The target is MobC, a plasmid mobilization relaxosome protein from Bacillota, possibly just one domain of it: MRYKKKESELNHPHFVAVRLSDMELHLLDQSASALGISRSEYLRKMLAEKEIQNRIEIVTDMESLRKLVSEYGKIGSNLNQIARYFNSGGERSLAIESEIHQCIADLFQLRKQVLQLAGETNGSS

The starting design is a 65-residue minibinder: NDEFVKLQKKIAKDLEETASEMQDVLEKGDDDAYEKLMKIIEKALPTMAENLSELFKLVKKKLNQ

A model of the two together, with the target as the first chain:
């Protein structure tokens, strides 16, 4: 064929130059070295991964939000069941006490999840 | 996003208040502990329903974007 040059030069014909801080260069070198690839290859992977990461973040936000809705509704339903039990004349028992303690634990755990999600929703920071 | 963050913080506050109040009542162990527990639950359920409704609205809003 007409070319005897490396195929990689033909697949990446564009050149871009960027100035980096000492910290940025250190992170780039450290990251590329950890993966056993060149700086250029690492940057190309990061560009491709950033497009994928943006789509993953949108899907993850929706799945996290759906999970929050589901868990919040489940706890509300369990509390409502406890309320109906006592309102219908239910007696105290070890079983109902165990359910109440589990609901308390679930409320605290969901609070942690909500705060973690709020941090992720504020996102770039 | 400010609207979403405000709702998340409100939900976290409401969850903490309900859980802490329920826990305190049971730890104290007064004769009327279960009556107090019921009052806490009855106060919390309407608030949880409102918060859940606001979450559904946000889910619908995000799905339409």
């Amino acid at each position: 064929m007409r070319y005897k040059k490396k195929e990689s030069e033909l697949n990446h014909p564009h050149f871009v130059a960027v100035r980096l801080s000492d910290m940025e260069l250190h992170l780039l070198d450290q990251s590329a070295s950890a993966l056993g690839i060149s700086r250029s290859e690492y940057l190309r992977k990061m560009l491709a991964e950033k497009e994928i990461q943006n789509r993953i973040e949108i899907v993850t936000d929706m799945e996290s939000l759906r999970k929050l809705v589901s868990e919040y509704g489940k706890i509300g339903s369990n509390l409502n069941q406890i309320a109906r039990y006592f309102n219908s004349g239910g007696e105290r028992s070890l079983a109902i006490e165990s359910e109440i303690h589990q609901c308390i634990a679930d409320l605290f755990q969901l609070r942690k999840q909500v705060l973690q999600l709020a941090g992720e929703t504020n996102g770039s920071s | 996003n400010d609207e979403f963050v405000k709702l998340q913080k409100k939900i976290a506050k409401d969850l903490e208040e309900t859980a802490s109040e329920m826990q305190d009542v049971l730890e104290k162990g007064d004769d009327d502990a279960y009556e107090k527990l019921m009052k806490i639950i009855e106060k919390a359920l309407p608030t949880m329903a409102e918060n859940l409704s606001e979450l559904f609205k946000l889910v619908k809003k995000k799905l339409n974007q």

The site is a long, mostly helical surface on the target, running from Asp61 to Asn122 and including Arg92 in a loop. The binder lays two helices along it, joined by a loop around its Asp31. Every structure and binding effect here is computed, not measured. Swaps always refer to the binder, and each round is compared with the working design, the best so far.

## Round 1

Could p.Asp31Asn, p.Tyr34His and p.Lys62Arg tighten the hold on the target?

Result: No, the predicted hold is much looser.

The binder's loop loses its backbone hydrogen bond to target Arg92. On helix 2, His34 drops tyrosine's contacts with target Glu97 and Ile100, and Arg62 loses the salt bridge to target Asp61. Any of these could contribute.

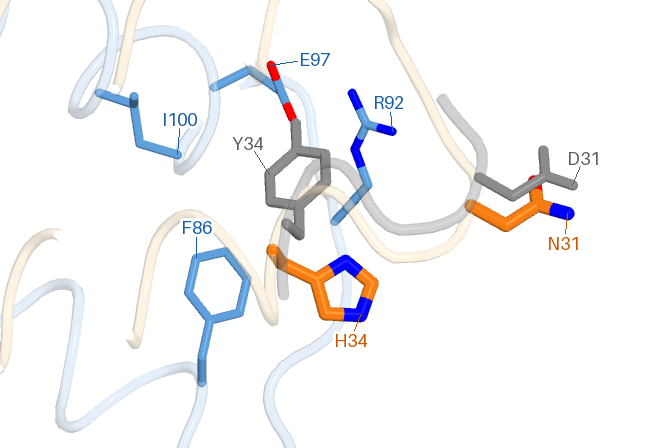
p.Tyr34His and p.Asp31Asn near target Phe86, Arg92, Glu97 and Ile100, with old side chains gray, new ones orange and target residues blue. Here and below, any dashes link polar atoms that lie close in one sampled model; the discussion ignores those that don't recur across predictions.

## Round 2

In what direction, if any, would p.Ile11Met, p.Ser20Thr and p.Glu42Asn move binding?

Result: Upward, in the prediction. This becomes the working design.

On helix 1, flexible Met11 keeps isoleucine's partners, target Tyr72 and Val114. Thr20 and Asn42 only graze the target, like their predecessors. Elsewhere, binder Leu26 reaches target Ile100, though other contacts lapse. No single swap can take the credit.

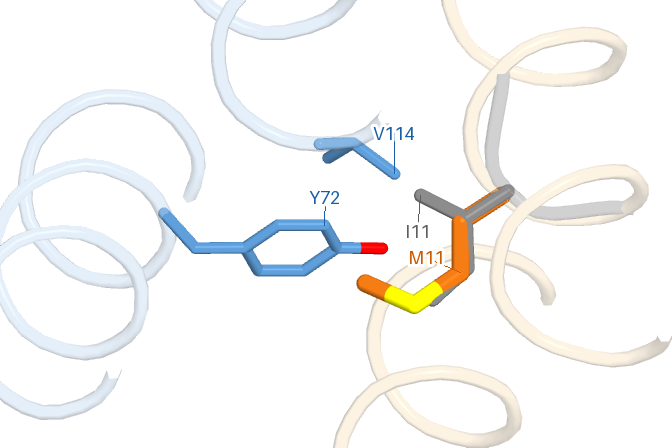
p.Ile11Met beside target Tyr72 and Val114, with the old binder overlaid on the new pose.

## Round 3

Should the combination of p.Ala12Val, p.Tyr34Leu and p.Phe56Val be avoided?

Result: Yes, predicted binding drops sharply.

The variant has no reliable placement on the target. Valine adds branching where Ala12 meets target Leu115, and removes bulk where Phe56 covers target Val69. Leucine replaces the ring against target Phe86. The cause remains unresolved.

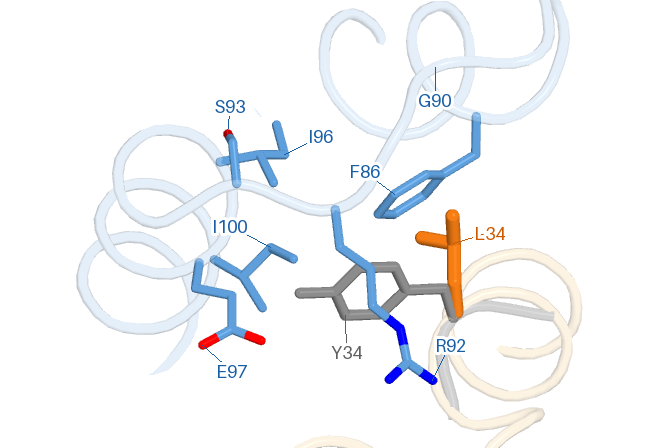
p.Tyr34Leu overlaid on the earlier pose, near target Phe86, Arg92 and Glu97.

## Round 4

Would adopting p.Leu15Phe and p.Leu45Val improve our hit?

Result: No, a large predicted setback.

Binder Leu15 sits among target Tyr72, Leu110 and Arg111, where a ring may not fit. Valine may be too short to replace Leu45 against target Gly76 and Asn80. Both are guesses, since the variant's pose is uncertain.

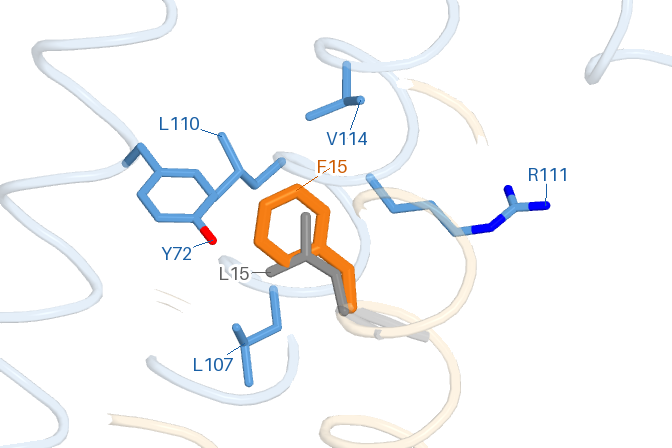
p.Leu15Phe overlaid on the earlier pose, among target Tyr72, Leu110 and Arg111.

## Round 5

Could p.Phe4Met and p.Asn42Glu give the binder a tighter hold?

Result: No, the modelled hold is looser.

Early in helix 1, Met4 loses phenylalanine's faint contact with target Leu117. The restored Glu42 hydrogen-bonds to target Asn87, so gaining a polar contact does not guarantee a better design.

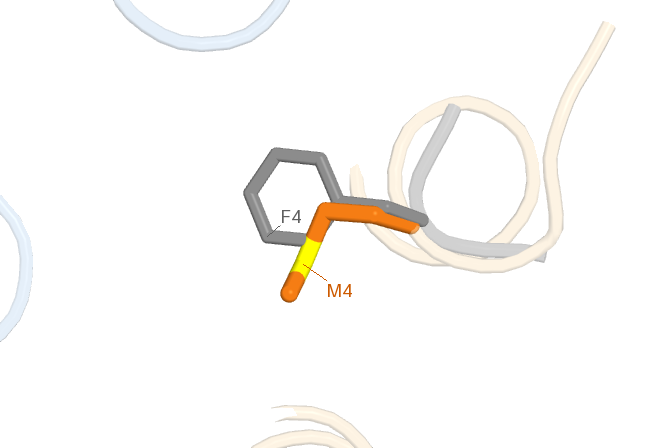
p.Phe4Met, with the old binder overlaid on the new pose and no target residue close enough to draw.

## Round 6

Which way, if any, would p.Ala19Gln and p.Phe56Tyr move binding?

Result: Steeply downward, by prediction.

No dependable pose emerges. Binder Ala19 lies against target Leu107 and Phe108, and Phe56 against target Val69. Both swaps bring polar groups to greasy surfaces, a possible cost.

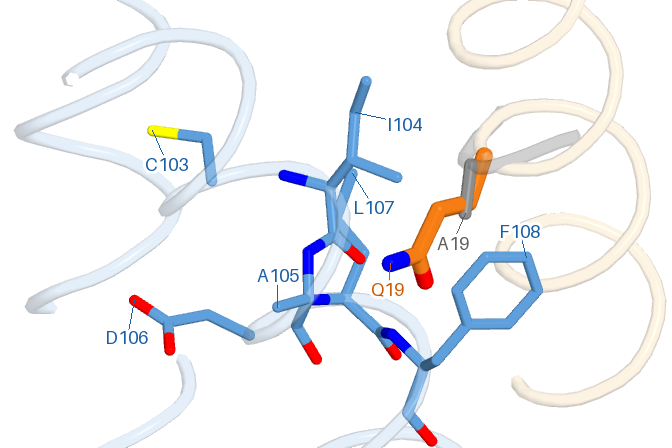
p.Ala19Gln overlaid on the earlier pose, beside target Ile104, Leu107 and Phe108.

## Round 7

Should we avoid combining p.Val5Leu, p.Met22Asp and p.Leu45His?

Result: Yes, computed binding falls a long way.

The complex cannot be modelled with confidence. Binder Val5 has no lasting contact to lose, but Met22 rests between target Leu79 and Ile104, where burying aspartate's charge would probably be costly. His45 also puts a polar ring in leucine's place on helix 2.

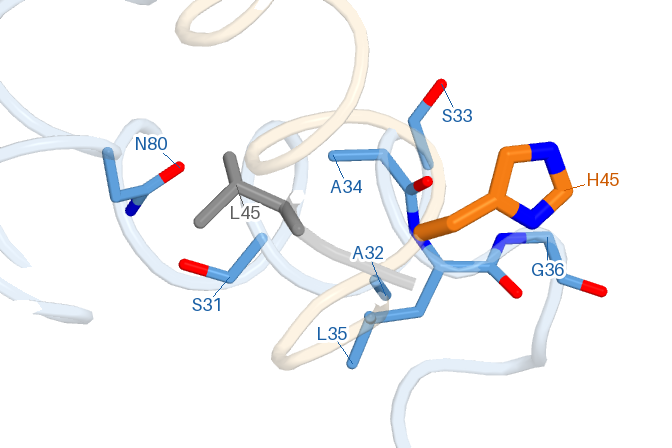
p.Leu45His overlaid on the earlier pose, near target Ala34, Leu35 and Asn80.

## Round 8

Would trading the working design for the p.Glu16Asp and p.Leu45Met variant be an improvement?

Result: No, the prediction is a major setback.

The shorter Asp16 keeps the salt bridge to target Arg111, while Met45 trades target Gly76 for Leu79 and retains Asn80. The pose shifts, and binder Thr18 leaves target Leu107. Similar chemistry may not be enough when side-chain shape changes.

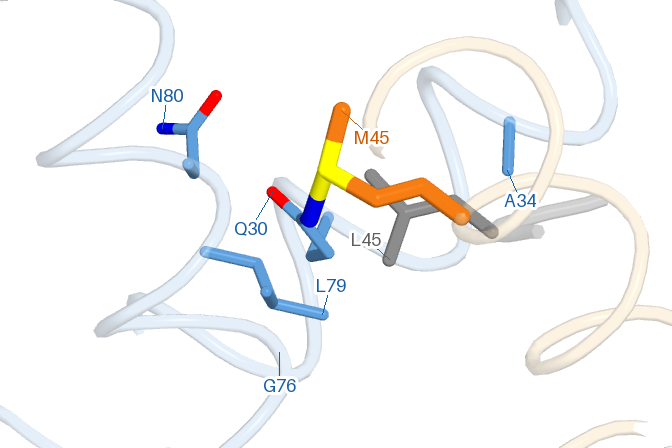
p.Leu45Met near target Gly76, Leu79 and Asn80.

## Round 9

Could p.Pro46His, p.Met48Phe and p.Ser53His strengthen the hold?

Result: No, a far weaker hold is predicted.

All three lie on helix 2, where positions 46 and 53 stay out of regular contact. Phe48 reaches target Leu107 but loses the backbone hydrogen bond to target Tyr72. The ring may fit poorly, or removing proline may reshape the helix.

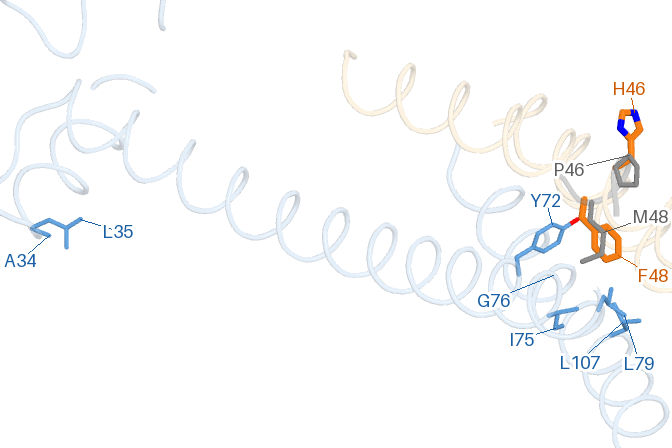
p.Met48Phe and p.Pro46His near target Tyr72, Leu79 and Leu107.

## Round 10

In what direction, if any, would p.Phe4Tyr and p.Asp31Ile push binding?

Result: Far downward, in the model.

Tyr4 brushes target Leu65 instead of Leu117, and loop position 31 has no persistent contact before or after. The contacts do not explain this drop.

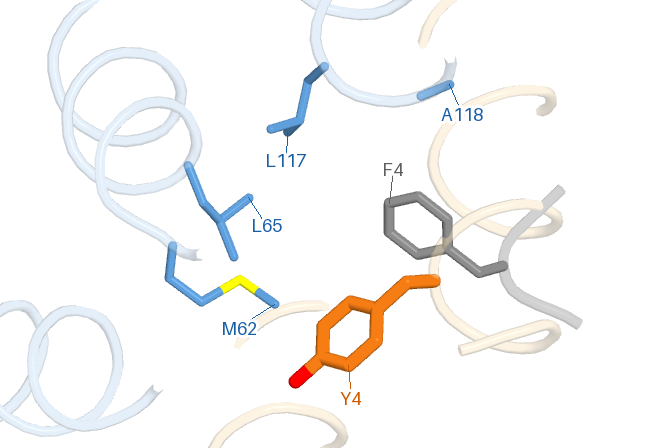
p.Phe4Tyr near target Met62, Leu65, Leu117 and Ala118.

## Round 11

Should the pairing of p.Met11Ile and p.Ala19Met be avoided?

Result: Yes, predicted binding drops heavily.

The binder finds no convincing position. Ile11 is compatible with the starting complex, so suspicion falls on position 19. Methionine, like glutamine earlier, may be too long for the space against target Leu107 and Phe108.

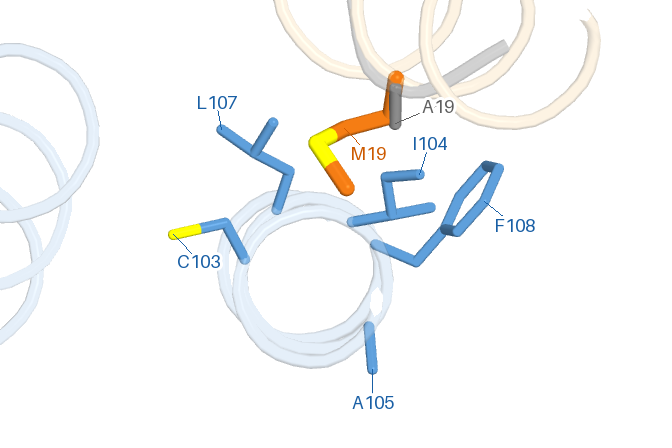
p.Ala19Met overlaid on the earlier pose, beside target Ile104, Leu107 and Phe108.

## Round 12

Would switching to p.Gln8Leu and p.Tyr34Pro improve our hit?

Result: Yes, a predicted improvement. Both swaps join the working design.

Leu8 gives up a hydrogen bond to the backbone of target Val114, but covers Val114, Ala118 and now Leu117, a hydrophobic patch that should suit it. Pro34 stays against target Phe86 and Arg92, and may fit the start of helix 2, where helices tolerate proline best. Tyrosine's hydrogen bond to target Glu97 appears dispensable.

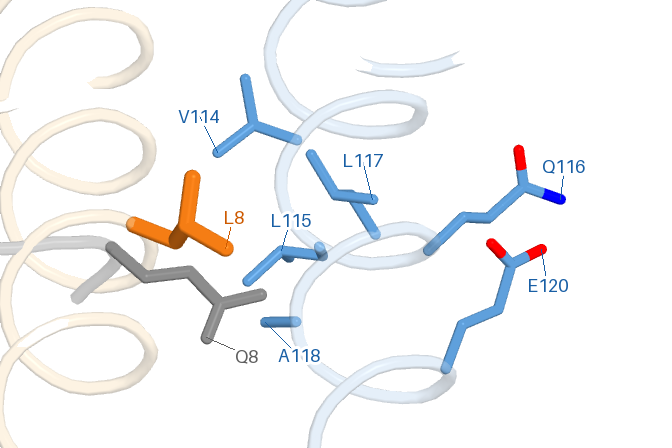
p.Gln8Leu against target Val114, Leu117 and Ala118.

## Round 13

Could p.Ala19Ser, p.Leu26Phe and p.Phe56Gln give a firmer hold?

Result: No, the computed hold is much looser.

Ser19 keeps alanine's partners, and Phe26 adds target Ile104 to Glu97, Ile100 and His101. Gln56, however, only skims target Val69. Placing polar groups against hydrophobic surfaces at binder positions 19 and 56 may outweigh the added contact.

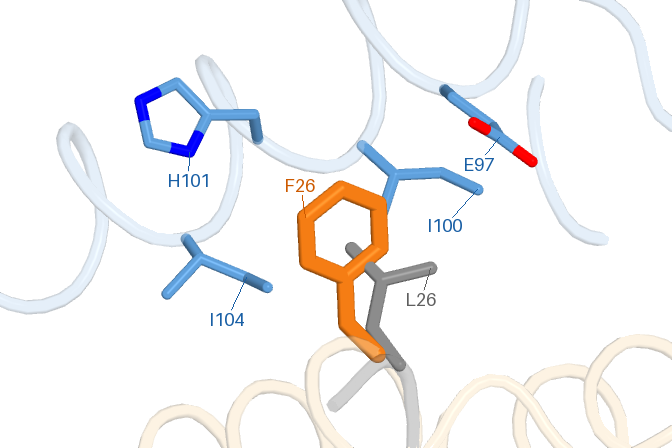
p.Leu26Phe among target Glu97, Ile100, His101 and Ile104.

## Round 14

Where, if anywhere, would p.Met11Gln, p.Ala12Asp and p.Leu63Ile move binding?

Result: Sharply downward, the model predicts.

Gln11 hydrogen-bonds to target Tyr72, Asp12 forms a salt bridge with target Arg111, and Ile63, late in helix 2, reaches target Met62. These look like gains, but the new bonds may not repay stripping water from polar groups near target Val114 and Leu115.

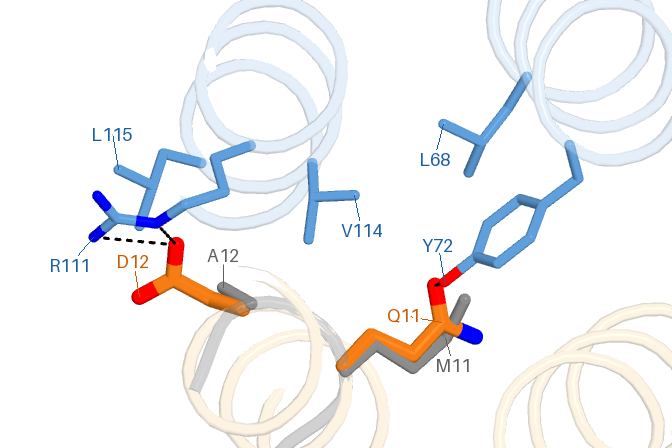
p.Ala12Asp and p.Met11Gln near target Tyr72, Arg111, Val114 and Leu115.

## Round 15

Should p.Gln23Tyr with p.Leu37Phe be avoided?

Result: Not necessarily; the pair is predicted to be neutral. The working design stays.

Tyr23 keeps target Ile104, and on helix 2, Phe37 makes fuller contact with target Phe86 and Ile100. Binder Lys62 loses its salt bridge. There seems to be room for these rings, but no net reward.

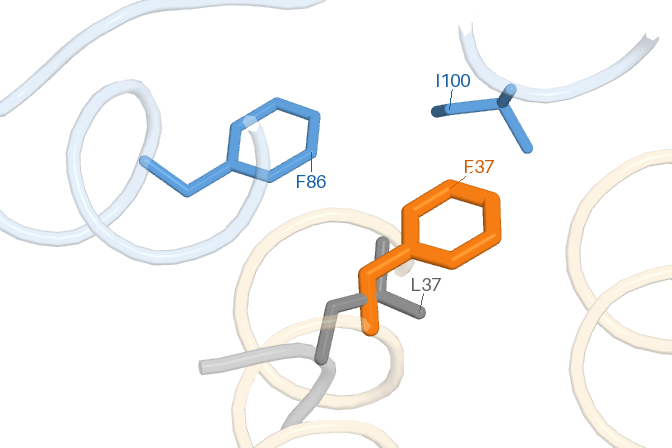
p.Leu37Phe beside target Phe86 and Ile100.

## Round 16

Would taking on p.Phe4Leu and p.Leu8Phe improve the hit?

Result: No, it is a lateral change in predicted binding, and is not kept.

Leu4 still meets target Thr121, and Phe8 covers the same Val114, Leu117 and Ala118 patch. This end of helix 1 appears to accept the two hydrophobic residues in either order.

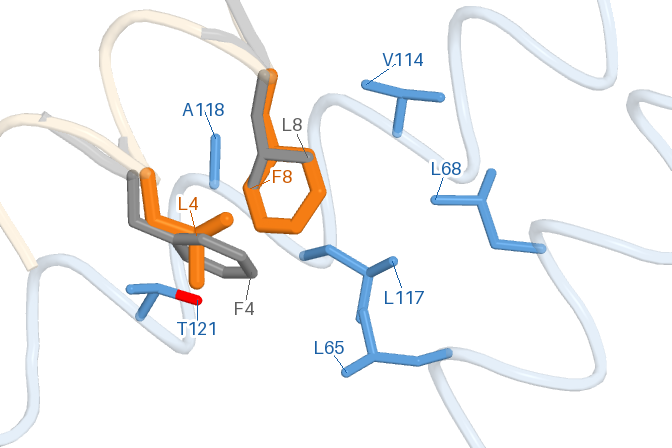
p.Leu8Phe and p.Phe4Leu near target Val114, Leu117, Ala118 and Thr121.

## Round 17

Could p.Thr18Ile, p.Gln23Trp and p.Leu52Val tighten the hold?

Result: No, the modelled hold stays similar, so the working design stands.

Ile18 loosens contact with target Leu107, while Trp23 adds target His101 to Ile104. On helix 2, Val52 keeps target Val69 and gains Tyr72. Gains and losses may simply cancel.

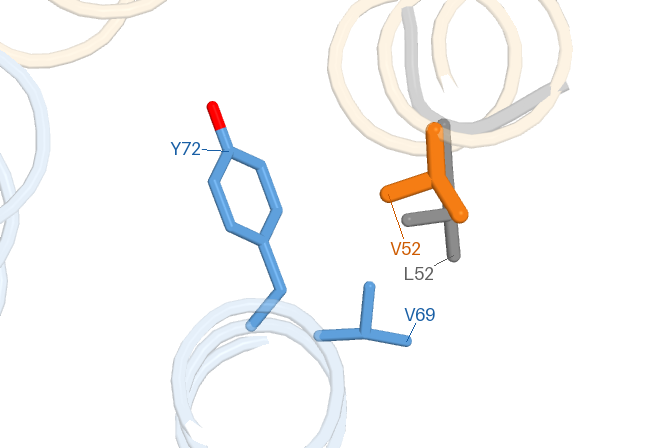
p.Leu52Val beside target Val69 and Tyr72.

## Round 18

In what direction, if any, would p.Leu8Gln, p.Pro34Val and p.Val59Ile shift binding?

Result: Downward, as predicted.

The restored Gln8 loses target Leu117, consistent with that patch preferring a hydrophobic partner. But Ile59 also loses target Leu65, and Val34 keeps proline's contacts without its rigidity, so the cause may be shared.

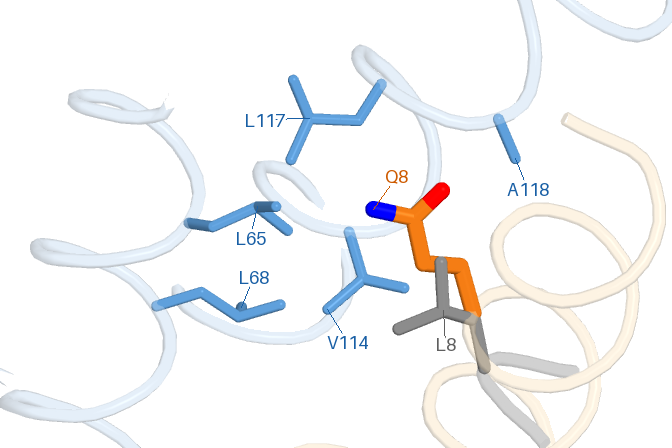
p.Leu8Gln near target Val114, Leu117 and Ala118.

## Round 19

Should the set p.Asn1Thr, p.Met38Phe and p.Leu55Glu be avoided?

Result: Yes, expected binding drops greatly.

The modelled pose is unreliable. In the working design, Asn1 meets target Thr121, Met38 lies against target Phe86 and Asn87, and Leu55 against target Leu65. A charge facing Leu65 is a plausible problem, as is a rigid ring crowding Phe86.

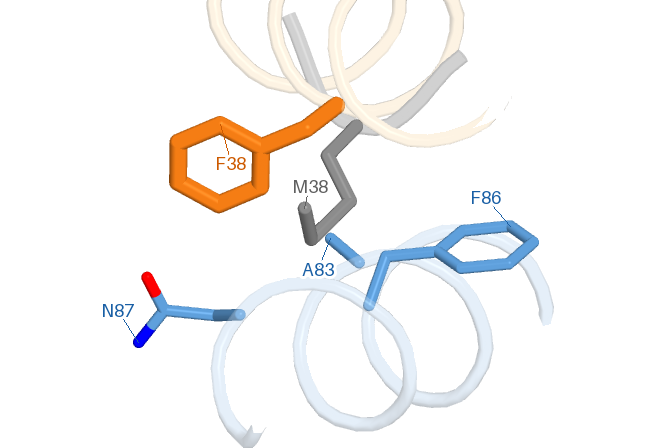
p.Met38Phe near target Ala83, Phe86 and Asn87.

## What this target wants

The best design comes from round 12 and carries p.Gln8Leu, p.Ile11Met, p.Ser20Thr, p.Tyr34Pro and p.Glu42Asn. It is predicted to bind far better than the start, with a confidently modelled interface: NDEFVKLLKKMAKDLEETATEMQDVLEKGDDDAPEKLMKIINKALPTMAENLSELFKLVKKKLNQ

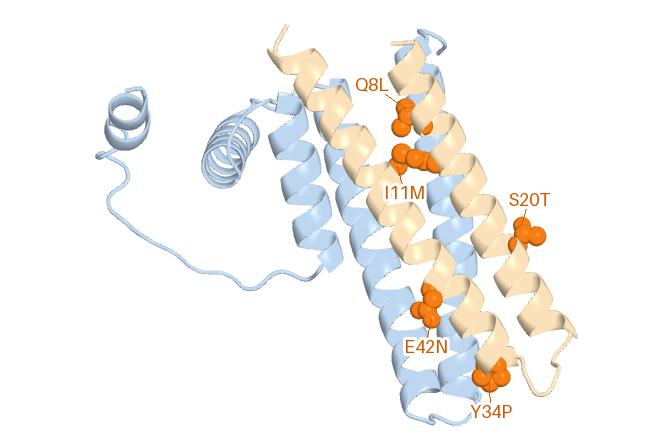
The final complex, with the target pale blue, the binder pale orange and side chains that differ from the start as orange spheres.

The predictions favor a largely hydrophobic face across both helices, though swaps always came in groups, so each preference is an inference. On binder helix 1, that means leucine or phenylalanine at position 8 for target Val114, Leu117 and Ala118, Met11 and Leu15 against target Tyr72, and Met22 between target Leu79 and Ile104. Positions 12 and 19 seem to need something small and nonpolar, like alanine. Binder Glu16 supplies a salt bridge to target Arg111.

On binder helix 2, the predictions favor Pro34 and Met38 by target Phe86, Leu45 at target Gly76, Met48 at target Tyr72, Leu55 at target Leu65 and Phe56 at target Val69. Every variant replacing binder Ala19, Leu45 or Phe56 fares far worse, whereas positions 23, 37 and 52 appear tolerant.

The predictions argue against adding bulk beside the binder's alanines, putting charges against the target's hydrophobic patches, or trading a nonpolar contact for a polar one merely to gain a hydrogen bond.